# Designing a Three-Helix Minibinder for a RiboL-PSP-HEPN Domain Protein

The target is a RiboL-PSP-HEPN domain-containing protein from *Rhizobium loti*; the chain used here may be one domain of it.

Target sequence: MEQDISLFILAAAKFEFFLVNRDIRFAHVTNVRGIRAVTGVNWSVIAVDVENRFPFASFDFAGRGILIFKETVPQYLTVAWGGALKWDSDNVPIDSWDRLLARSYAQLRNNVAHGNKHQMPAPFTYQRTLEFLPAGHALMDFVATQVFDEADWNTPIFN

The binder's site on it combines several surfaces. Two helical stretches supply an apolar floor, with I9, L10, A12, A13 and A113 among its residues, edged by polar and charged groups such as S6, E16, R109 and H114. Strands add V32, V38 and V79. Loops bring two basic side chains, R33 and K117, and the chain's end contributes P156, I157, F158 and N159.

The binder is an 88-residue minibinder made of three helices.

Starting sequence: HRRRRRRRRDAYDFLNFFIKILPNFAKEVSKYYPPSSKDYKAALQHLFQALYMLFYSIVKDSFDDDDEDEIDEALDEFMKEFRKLLRR

Co-folded model of the target and the binder:
């Protein structure tokens, strides 16, 4: 169980590092004391390349094993009237590659990386998160191999 | 202030999780390179760069600018544990 989480985080690290090293357009870049530092993945830019090659509207999500990312709208912890904490959603459907990557995938990755079993109610509970892991691997592999033609993205970085 | 306190706890939970799984990453690299080799150390250094970027990205998503000192402390602890791994 813990090994499955570790392998997922390793895959996510390799995947996101691969993306920013492939094309600086795929990176968020911030000026830090006159140096341009890479601080994360720019999912909106990547989503354009995915859409151009594999239009979202006609994509076979079930056949690629990633349907759960389209069907599960992520919830975020919010503050209701009176200050109570509440899991809620802005009811924005996952209807684009940008939303699927930046909201569904990124939320899964954050939940897995946090390892918090008590702070994340459904759908991102610990047990529910484990159900997403195969879809997460499938999504990373699809993007790297089918959109960007990189079969070796998940090997050791020095390979 | 209350949001800041909660986010500070989450940063430490995240750090502890990443430190706990570092040996598993070293185990994966050791499948390809002997642990005493230059290639092993170089592969770990590149893996660290990838993990550091991922850690930073998640932290930026999760915390605001007011938490920078706590984030820096978490990064320093992560670096310390990583250096221990390189010496093995």
């Amino acid at each position: 169980m813990e090994q499955d989480i570790s392998l997922f985080i390793l895959a996510a690290a390799k995947f996101e590092f691969f993306l920013v090293n492939r094309d600086i357009r795929f990176a968020h870049v911030t000026n830090v004391r006159g140096i341009r530092a890479v601080t994360g993945v720019n999912w909106s830019v990547i989503a354009v390349d995915v859409e151009n090659r594999f239009p979202f509207a006609s994509f076979d999500f079930a056949g690629r094993g990633i349907l759960i990312f389209k069907e599960t709208v992520p919830q975020y912890l919010t503050v209701a009237w009176g200050g109570a904490l509440k899991w809620d959603s802005d009811n924005v459907p996952i209807d684009s590659w940008d939303r699927l990557l930046a909201r569904s995938y990124a939320q899964l990755r954050n939940n897995v990386a946090h390892g918090n079993k008590h702070q994340m109610p459904a759908p991102f509970t610990y047990q529910r998160t484990l159900e997403f892991l195969p879809a997460g691997h499938a999504l990373m592999d699809f993007v790297a191999t089918q959109v960007f033609d990189e079969a070796d993205w998940n090997t050791p970085i020095f390979n | 202030h209350r949001r800041r306190r909660r986010r500070r706890r989450d940063a430490y939970d995240f750090l502890n999780f990443f430190i706990k799984i570092l040996p598993n990453f070293a185990k994966e690299v050791s499948k390809y390179y002997p642990p005493s080799s230059k290639d092993y150390k170089a592969a770990l250094q590149h893996l660290f760069q990838a993990l550091y970027m991922l850690f930073y990205s998640i932290v930026k998503d999760s915390f605001d600018d007011d938490d920078e000192d706590e984030i820096d402390e978490a990064l320093d602890e992560f670096m310390k544990e990583f250096r221990k791994l390189l010496r093995r």

In the starting model, helix 1 lays F14, F17, F18, I21 and F25 along the target's helices. Helix 2 adds L54 and I58 near the target's R109, and M53 near its V20 and V38. No protein described here has been made or tested: the structures and the effects on binding are all computed predictions.

Each mutant is compared with the incumbent, the best design so far, and replaces it only if it is predicted to be better. The starting design is the first incumbent.

## 1. F25K with I58E

This mutant carries two edits: F to K at position 25 and I to E at position 58. In the incumbent, F25 on helix 1 packs against the target's L10, while I58 on helix 2 rests on the target's R109 and N110.

The pair is predicted to impair binding severely, and the incumbent stays. The model gives no reliable placement for either new side chain, so there are no new contacts to interpret. A plausible reason is that both edits put a charge where an apolar side chain had been, but the test cannot divide the blame between them.

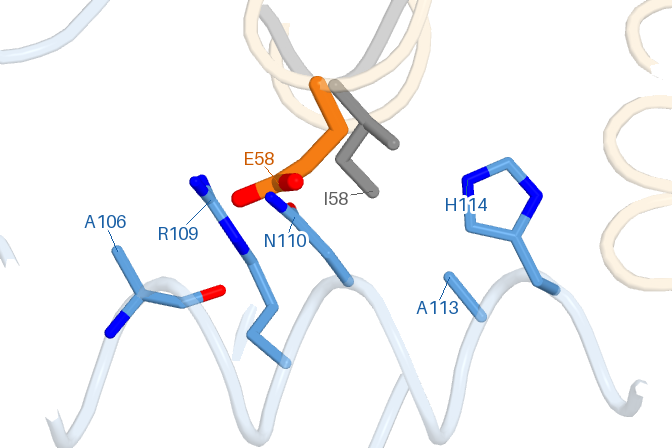
Close-up of I58E laid onto the earlier design's pose, with the old side chain gray, the new one orange and the target's A106, R109, N110, A113 and H114 blue. Throughout, dashed lines are the polar contacts of just the one model drawn; a bond that most other predictions lack is treated as absent in the text.

## 2. F25Y

Here the edit is F to Y at position 25, the helix 1 residue that sits against the target's L10.

The mutant scores above the incumbent and becomes the new one. Y25 keeps the contact with L10. Elsewhere, the binder's D72 gains a salt bridge with the target's R33, while I21 loses its contact with S6. Tyrosine keeps the aromatic ring and adds a polar hydroxyl, which may suit a spot with both apolar and polar neighbors, although no new hydrogen bond from Y25 appears in the model.

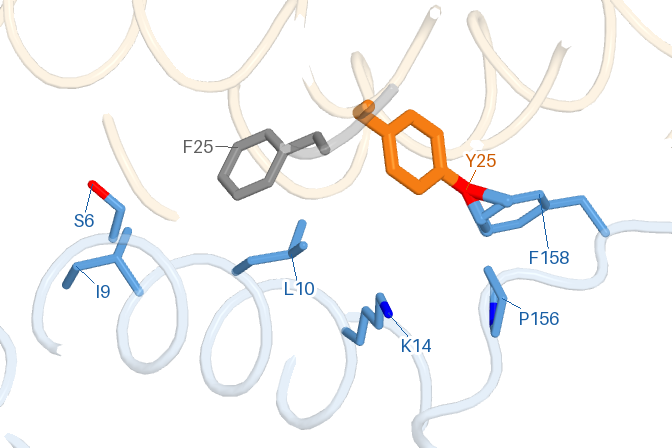
Close-up of F25Y with the target's S6, I9, L10, K14, P156 and F158.

## 3. F14M with H46R

Two edits arrive together: F to M at position 14 and H to R at position 46. F14, on helix 1, packs against the target's A113 and H114. H46, on helix 2, makes only loose contact with the target's F17 and F158.

Together they are expected to enhance affinity, and both are carried forward. M14 holds the same two neighbors as F14 did, while R46 now lies against F158 and N159. Other gains include a hydrogen bond from the binder's R6 to the backbone of G83 and contact between Y25 and P156. Arginine's longer, charged side chain may engage the end of the target chain better, but the two edits are not separated.

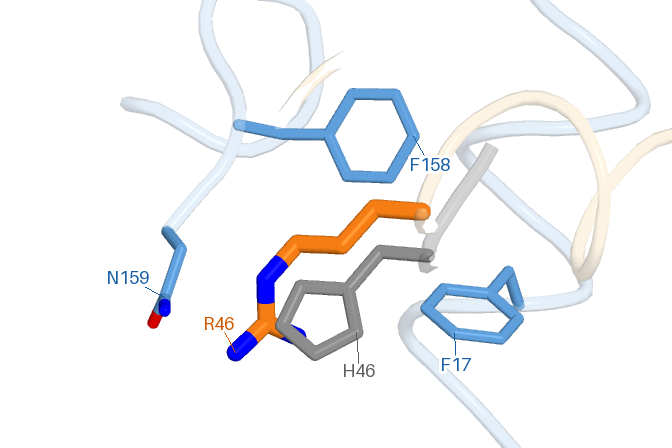
Close-up of H46R with the target's F17, F158 and N159.

## 4. A43N

The edit is A to N at position 43 on helix 2, where the small alanine only grazes the target's I157.

The predicted effect is close to neutral, so the incumbent stays. N43 does form a hydrogen bond to the backbone of F158 and packs against that residue. In the same model, however, Y25 loses P156, L47 loses L10 and D72 loses its contact with R33. The new polar contact may simply be offset by these losses.

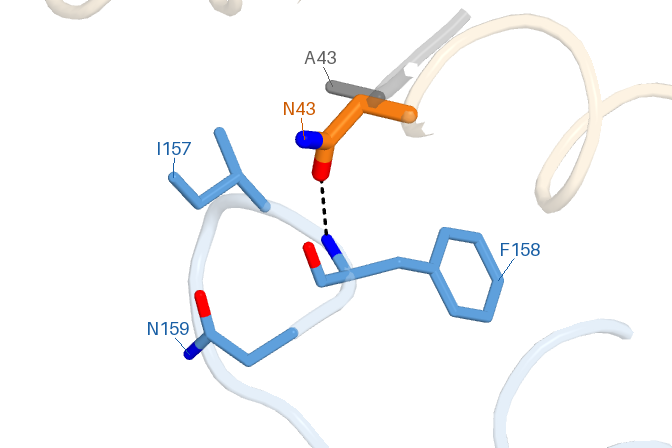
Close-up of A43N with the target's I157, F158 and N159.

## 5. Y32F with D76E

This mutant changes Y to F at position 32 and D to E at position 76. Y32, near the end of helix 1, packs against the target's P156 and I157; D76, on helix 3, lies loosely beside R33.

It scores level with the incumbent, which is kept. F32 retains I157 but not P156, and E76 has no lasting contact. The binder's R3 also loses V79, and R6 loses its hydrogen bond to G83. Phenylalanine is still aromatic and glutamate still acidic, which may explain the small net effect, though two opposing effects could also cancel.

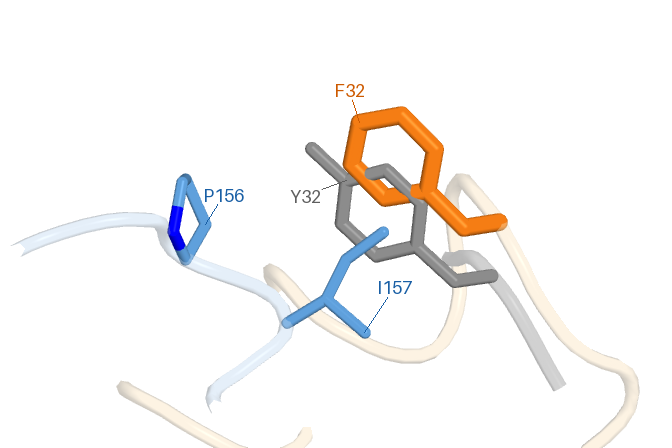
Close-up of Y32F with the target's P156 and I157.

## 6. R6A

Now R becomes A at position 6, early in helix 1. R6 hydrogen-bonds to the backbone of the target's G83 and packs against L85.

Binding is predicted to be essentially unchanged, and the edit is not adopted. A6 keeps only a faint contact with L85, while the binder's D10 gains one with H114. Alanine cannot replace arginine's polar contact, so that contact probably contributes little to the prediction.

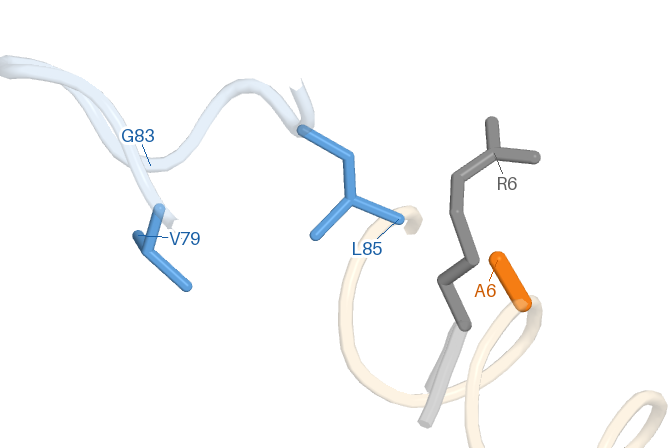
Close-up of R6A with the target's V79, G83 and L85.

## 7. D13Q

The edit is D to Q at position 13 on helix 1. D13 forms a salt bridge with the target's K117.

Again the mutant is computed to be about as favorable as the incumbent, which remains in place. Q13 has no steady partner on the target, and R6 loses its hydrogen bond to G83. Glutamine is uncharged and cannot form the salt bridge, so this ion pair appears to carry little weight in the prediction.

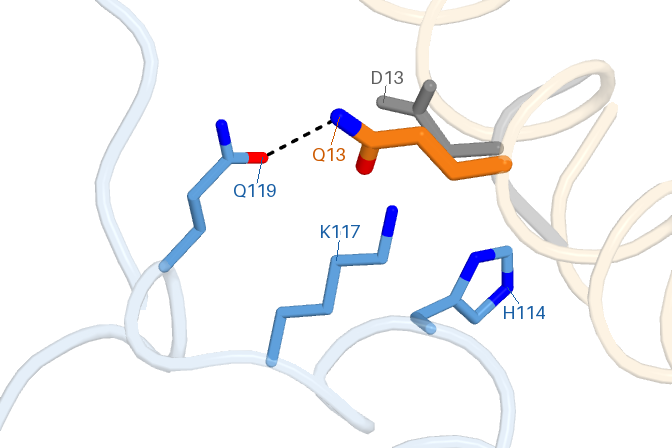
Close-up of D13Q with the target's H114, K117 and Q119.

## 8. R46F

Position 46 returns, this time with R to F. The incumbent's R46 lies against the target's F158 and N159.

This mutant scores below the incumbent and is set aside. F46 packs against the target's F17 and F158 but no longer meets N159. Y25 also shifts, giving up P156 for a hydrogen bond to the backbone of S6. The ring gains an aromatic neighbor, yet losing arginine's charge may cost more.

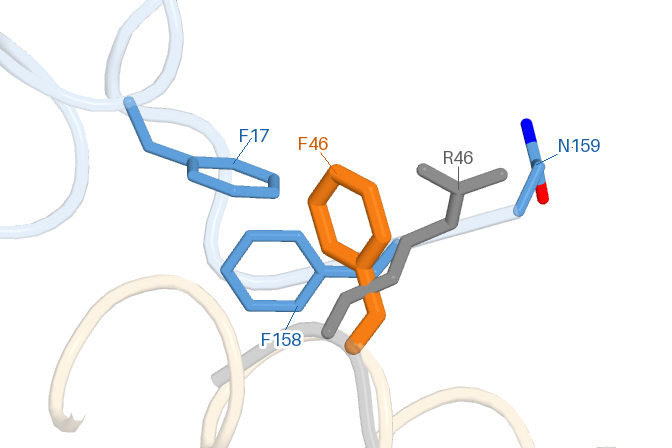
Close-up of R46F with the target's F17, F158 and N159.

## 9. R46Y

The same arginine, with the same contacts to F158 and N159, is now replaced by tyrosine: R to Y at position 46.

The edit is expected to reduce affinity, and the incumbent holds. Y46 touches the target's F17 and F158, much as phenylalanine does, and Y25 again loses P156. Tyrosine has a polar hydroxyl but no positive charge, so a need for charge here would fit both aromatic replacements.

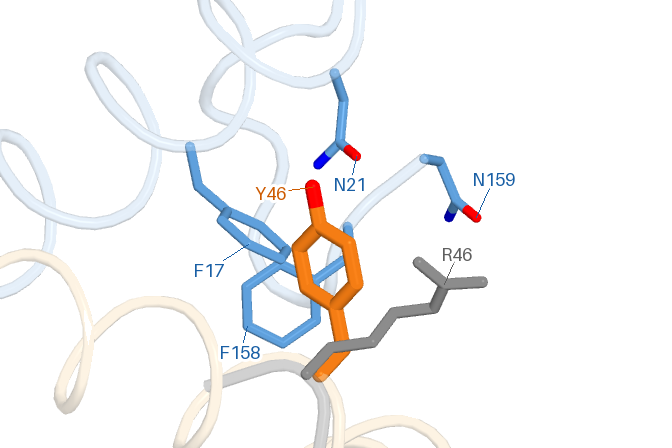
Close-up of R46Y with the target's F17, N21, F158 and N159.

## 10. K20D with I21V

Two neighbors on helix 1 change: K to D at position 20 and I to V at position 21. In the incumbent, K20 has no steady contact with the target, while I21 packs against I9.

The prediction barely moves, and neither edit is kept. D20 is also without a partner, and V21 now meets L10 instead of I9. Y25 gains F158, while the binder's Q49 loses the target's F17. Valine preserves the apolar character at 21, which may be why the pair is tolerated.

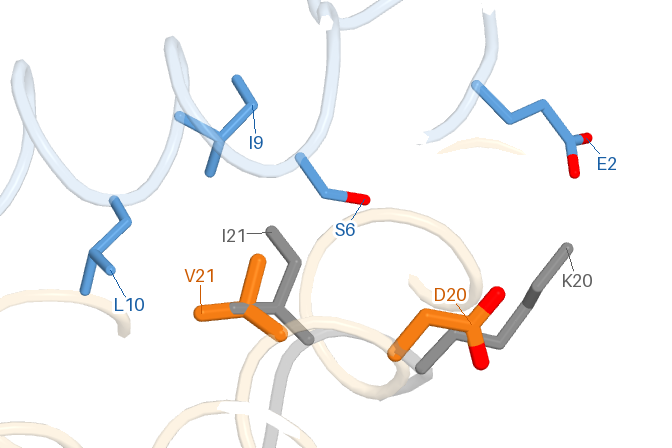
Close-up of K20D and I21V with the target's E2, S6, I9 and L10.

## 11. L54Y

The edit is L to Y at position 54, in the middle of helix 2. L54 packs against the target's A12, A13 and R109.

The computed effect on binding is negative, so leucine stays. Y54 actually touches more of the target, adding I9 and E16 and a hydrogen bond to the backbone of R109. Meanwhile R6 loses G83 and Y25 loses P156. The larger, more polar side chain may fit this partly apolar spot less well; the contact list alone would not have foretold the result.

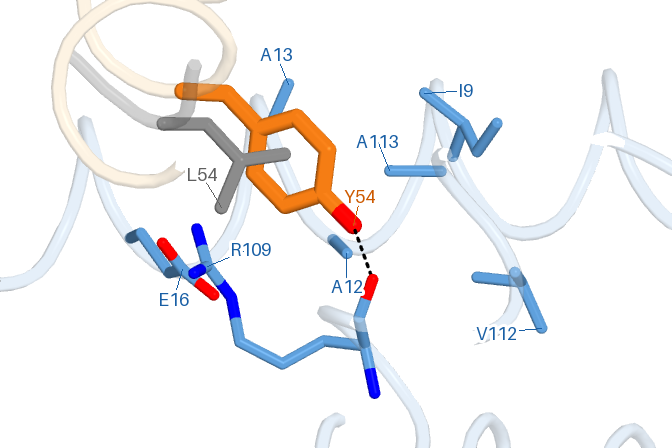
Close-up of L54Y with the target's I9, A12, A13, E16, R109, V112 and A113.

## 12. F18Y

At position 18 on helix 1, F becomes Y. F18 packs against the target's I9 and A113.

This edit is predicted to improve binding, and the mutant becomes the incumbent. Y18 keeps both neighbors. Around it, the binder's F17 leaves I5 and I9 for N116, I21 moves from I9 to S6, and R6 reaches V79. The added hydroxyl may be welcome at a mixed surface, but it makes no recorded hydrogen bond, so the contacts do not settle the cause.

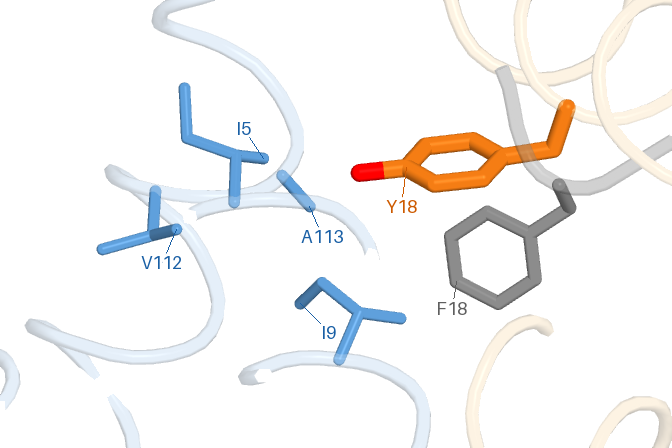
Close-up of F18Y with the target's I5, I9, V112 and A113.

## 13. I58T

Position 58 on helix 2 changes from I to T. I58 packs against the target's R109, N110 and A113.

The mutant is computed to be less favorable than the incumbent, which stays. T58 gains a hydrogen bond to N110 but no longer touches R109 or A113. The binder's F17 and I21 regain I9, while Y25 loses its hydrogen bond to the backbone of S6. Threonine is smaller and more polar, so the lost apolar contact probably outweighs the new hydrogen bond.

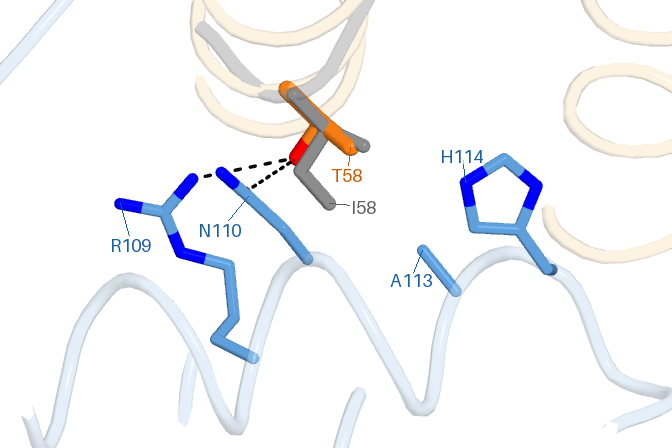
Close-up of I58T with the target's R109, N110, A113 and H114.

## 14. A11L with D13E

Helix 1 takes two edits: A to L at position 11 and D to E at position 13. A11 only brushes the target's H114, and D13 again pairs with K117.

Together they are predicted to impair binding, and neither is adopted. L11 finds no steady contact, and E13 barely reaches K117. D61 gains a salt bridge with R109, but Y33 loses its hydrogen bond to N159. Since D13Q also gave up the K117 pair at little predicted cost, that loss alone is a weak explanation; the bulkier leucine may contribute, but this is not isolated.

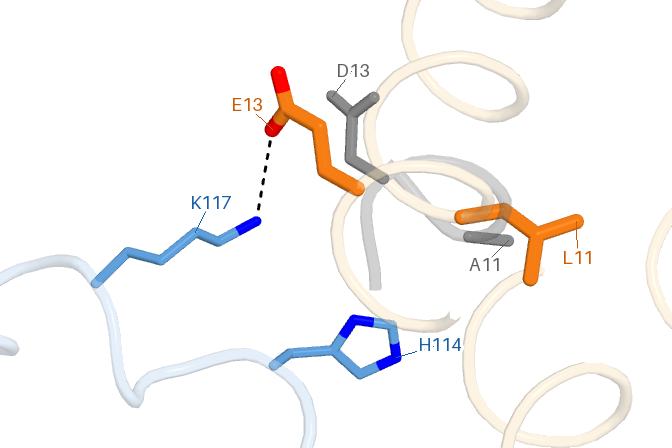
Close-up of A11L and D13E with the target's H114 and K117.

## 15. D69E with D72A

On helix 3, D becomes E at position 69 and D becomes A at position 72. D69 hydrogen-bonds to the backbone of the target's R33; D72 forms a salt bridge with R33 and touches V32.

The mutant scores about the same as the incumbent, so no change is made. E69 now forms a salt bridge with R33, and A72 still packs against that residue. One acid may therefore cover for the other.

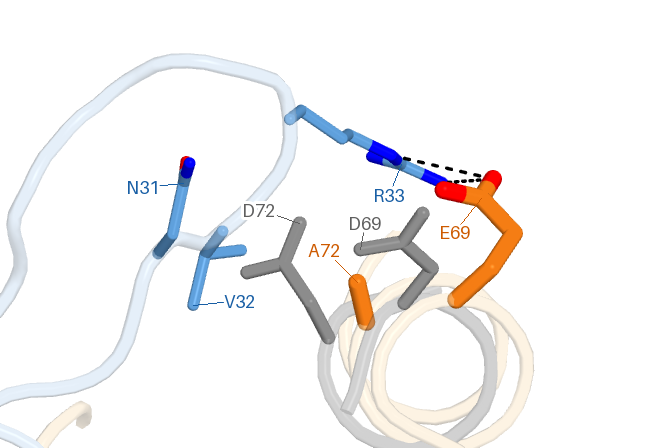
Close-up of D69E and D72A with the target's N31, V32 and R33.

## 16. Y56F with E73D

The edits are Y to F at position 56 on helix 2 and E to D at position 73 on helix 3. Y56 packs against the target's V32 and T39, and E73 forms a salt bridge with R33.

Predicted binding falls sharply, and the incumbent stays. F56 keeps both neighbors, but D73 has no steady contact. E68 also loses T30, and M53 loses G40. The missing hydroxyl, the shorter acid or both could matter; the contacts do not fully account for so large a drop.

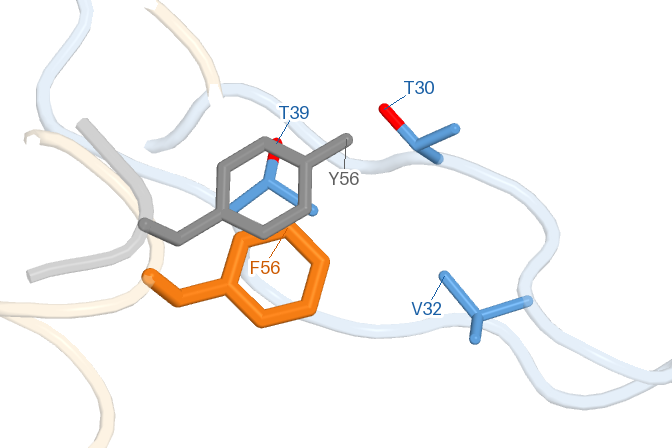
Close-up of Y56F with the target's T30, V32 and T39.

## 17. D39K

The last edit is D to K at position 39, at the start of helix 2, where D39 has no steady contact with the target.

Reversing the charge is predicted to make little difference, and the incumbent is retained. K39 is equally without a partner; the only new contact is between the binder's F17 and the target's E2. Distance from the target probably explains the indifference.

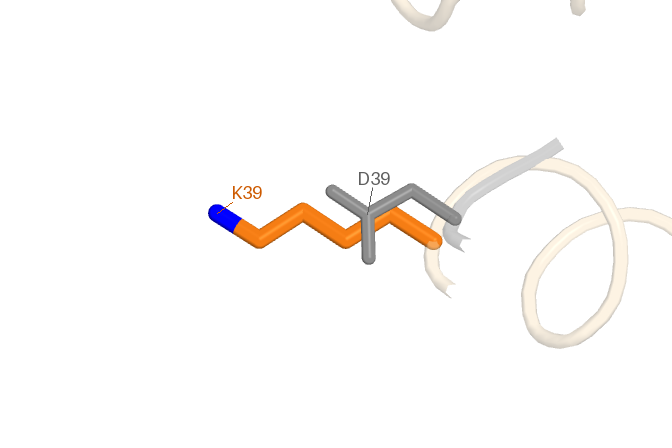
Close-up of D39K, with no target residue near enough to be drawn.

## The final design

The best design is the incumbent from the F18Y trial. It carries F14M, F18Y, F25Y and H46R, and is predicted to bind far better than the starting design.

Final sequence: HRRRRRRRRDAYDMLNFYIKILPNYAKEVSKYYPPSSKDYKAALQRLFQALYMLFYSIVKDSFDDDDEDEIDEALDEFMKEFRKLLRR

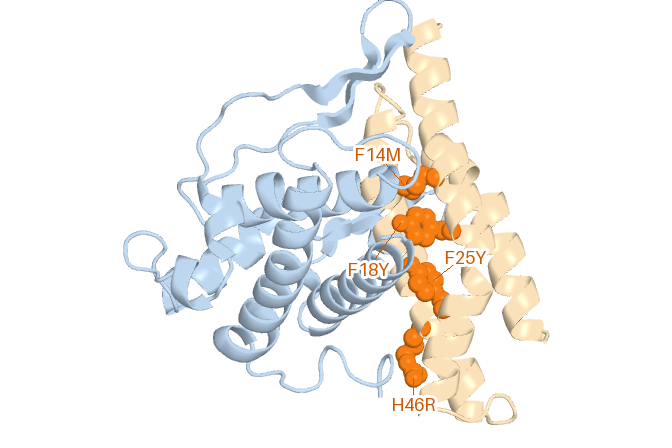
The whole final complex, with the target pale blue, the binder pale orange and the side chains that differ from the start shown as orange spheres.

## What this target wants from a binder

The predictions favor a largely apolar core with selected polar groups around it. On helix 2, position 54 favors leucine over tyrosine beside the target's A12 and A13. Position 58 favors isoleucine over threonine near R109 and A113; glutamate there also did badly, though only alongside F25K.

On helix 1, positions 18 and 25 favor tyrosine over phenylalanine: an aromatic ring with a polar hydroxyl. Lysine at 25 is best avoided, with the caution that it was tried only with I58E. Methionine at 14 is supported only in company with H46R.

At position 46, facing the target's F158 and N159, arginine is favored over both phenylalanine and tyrosine. Its advantage over histidine is less certain, because F14M came with it.

Helix 3 offers acids to the target's R33. Exchanges at 69 and 72 are tolerated together, so no single acid there looks essential, but changing 73 along with Y56 is risky. Leucine at 11 is doubtful too, having failed alongside D13E.

Finally, a visible contact is not always a valuable one. Removing the polar contacts of R6 or D13 costs little in the predictions, and adding one at 43, 54 or 58 brings no gain.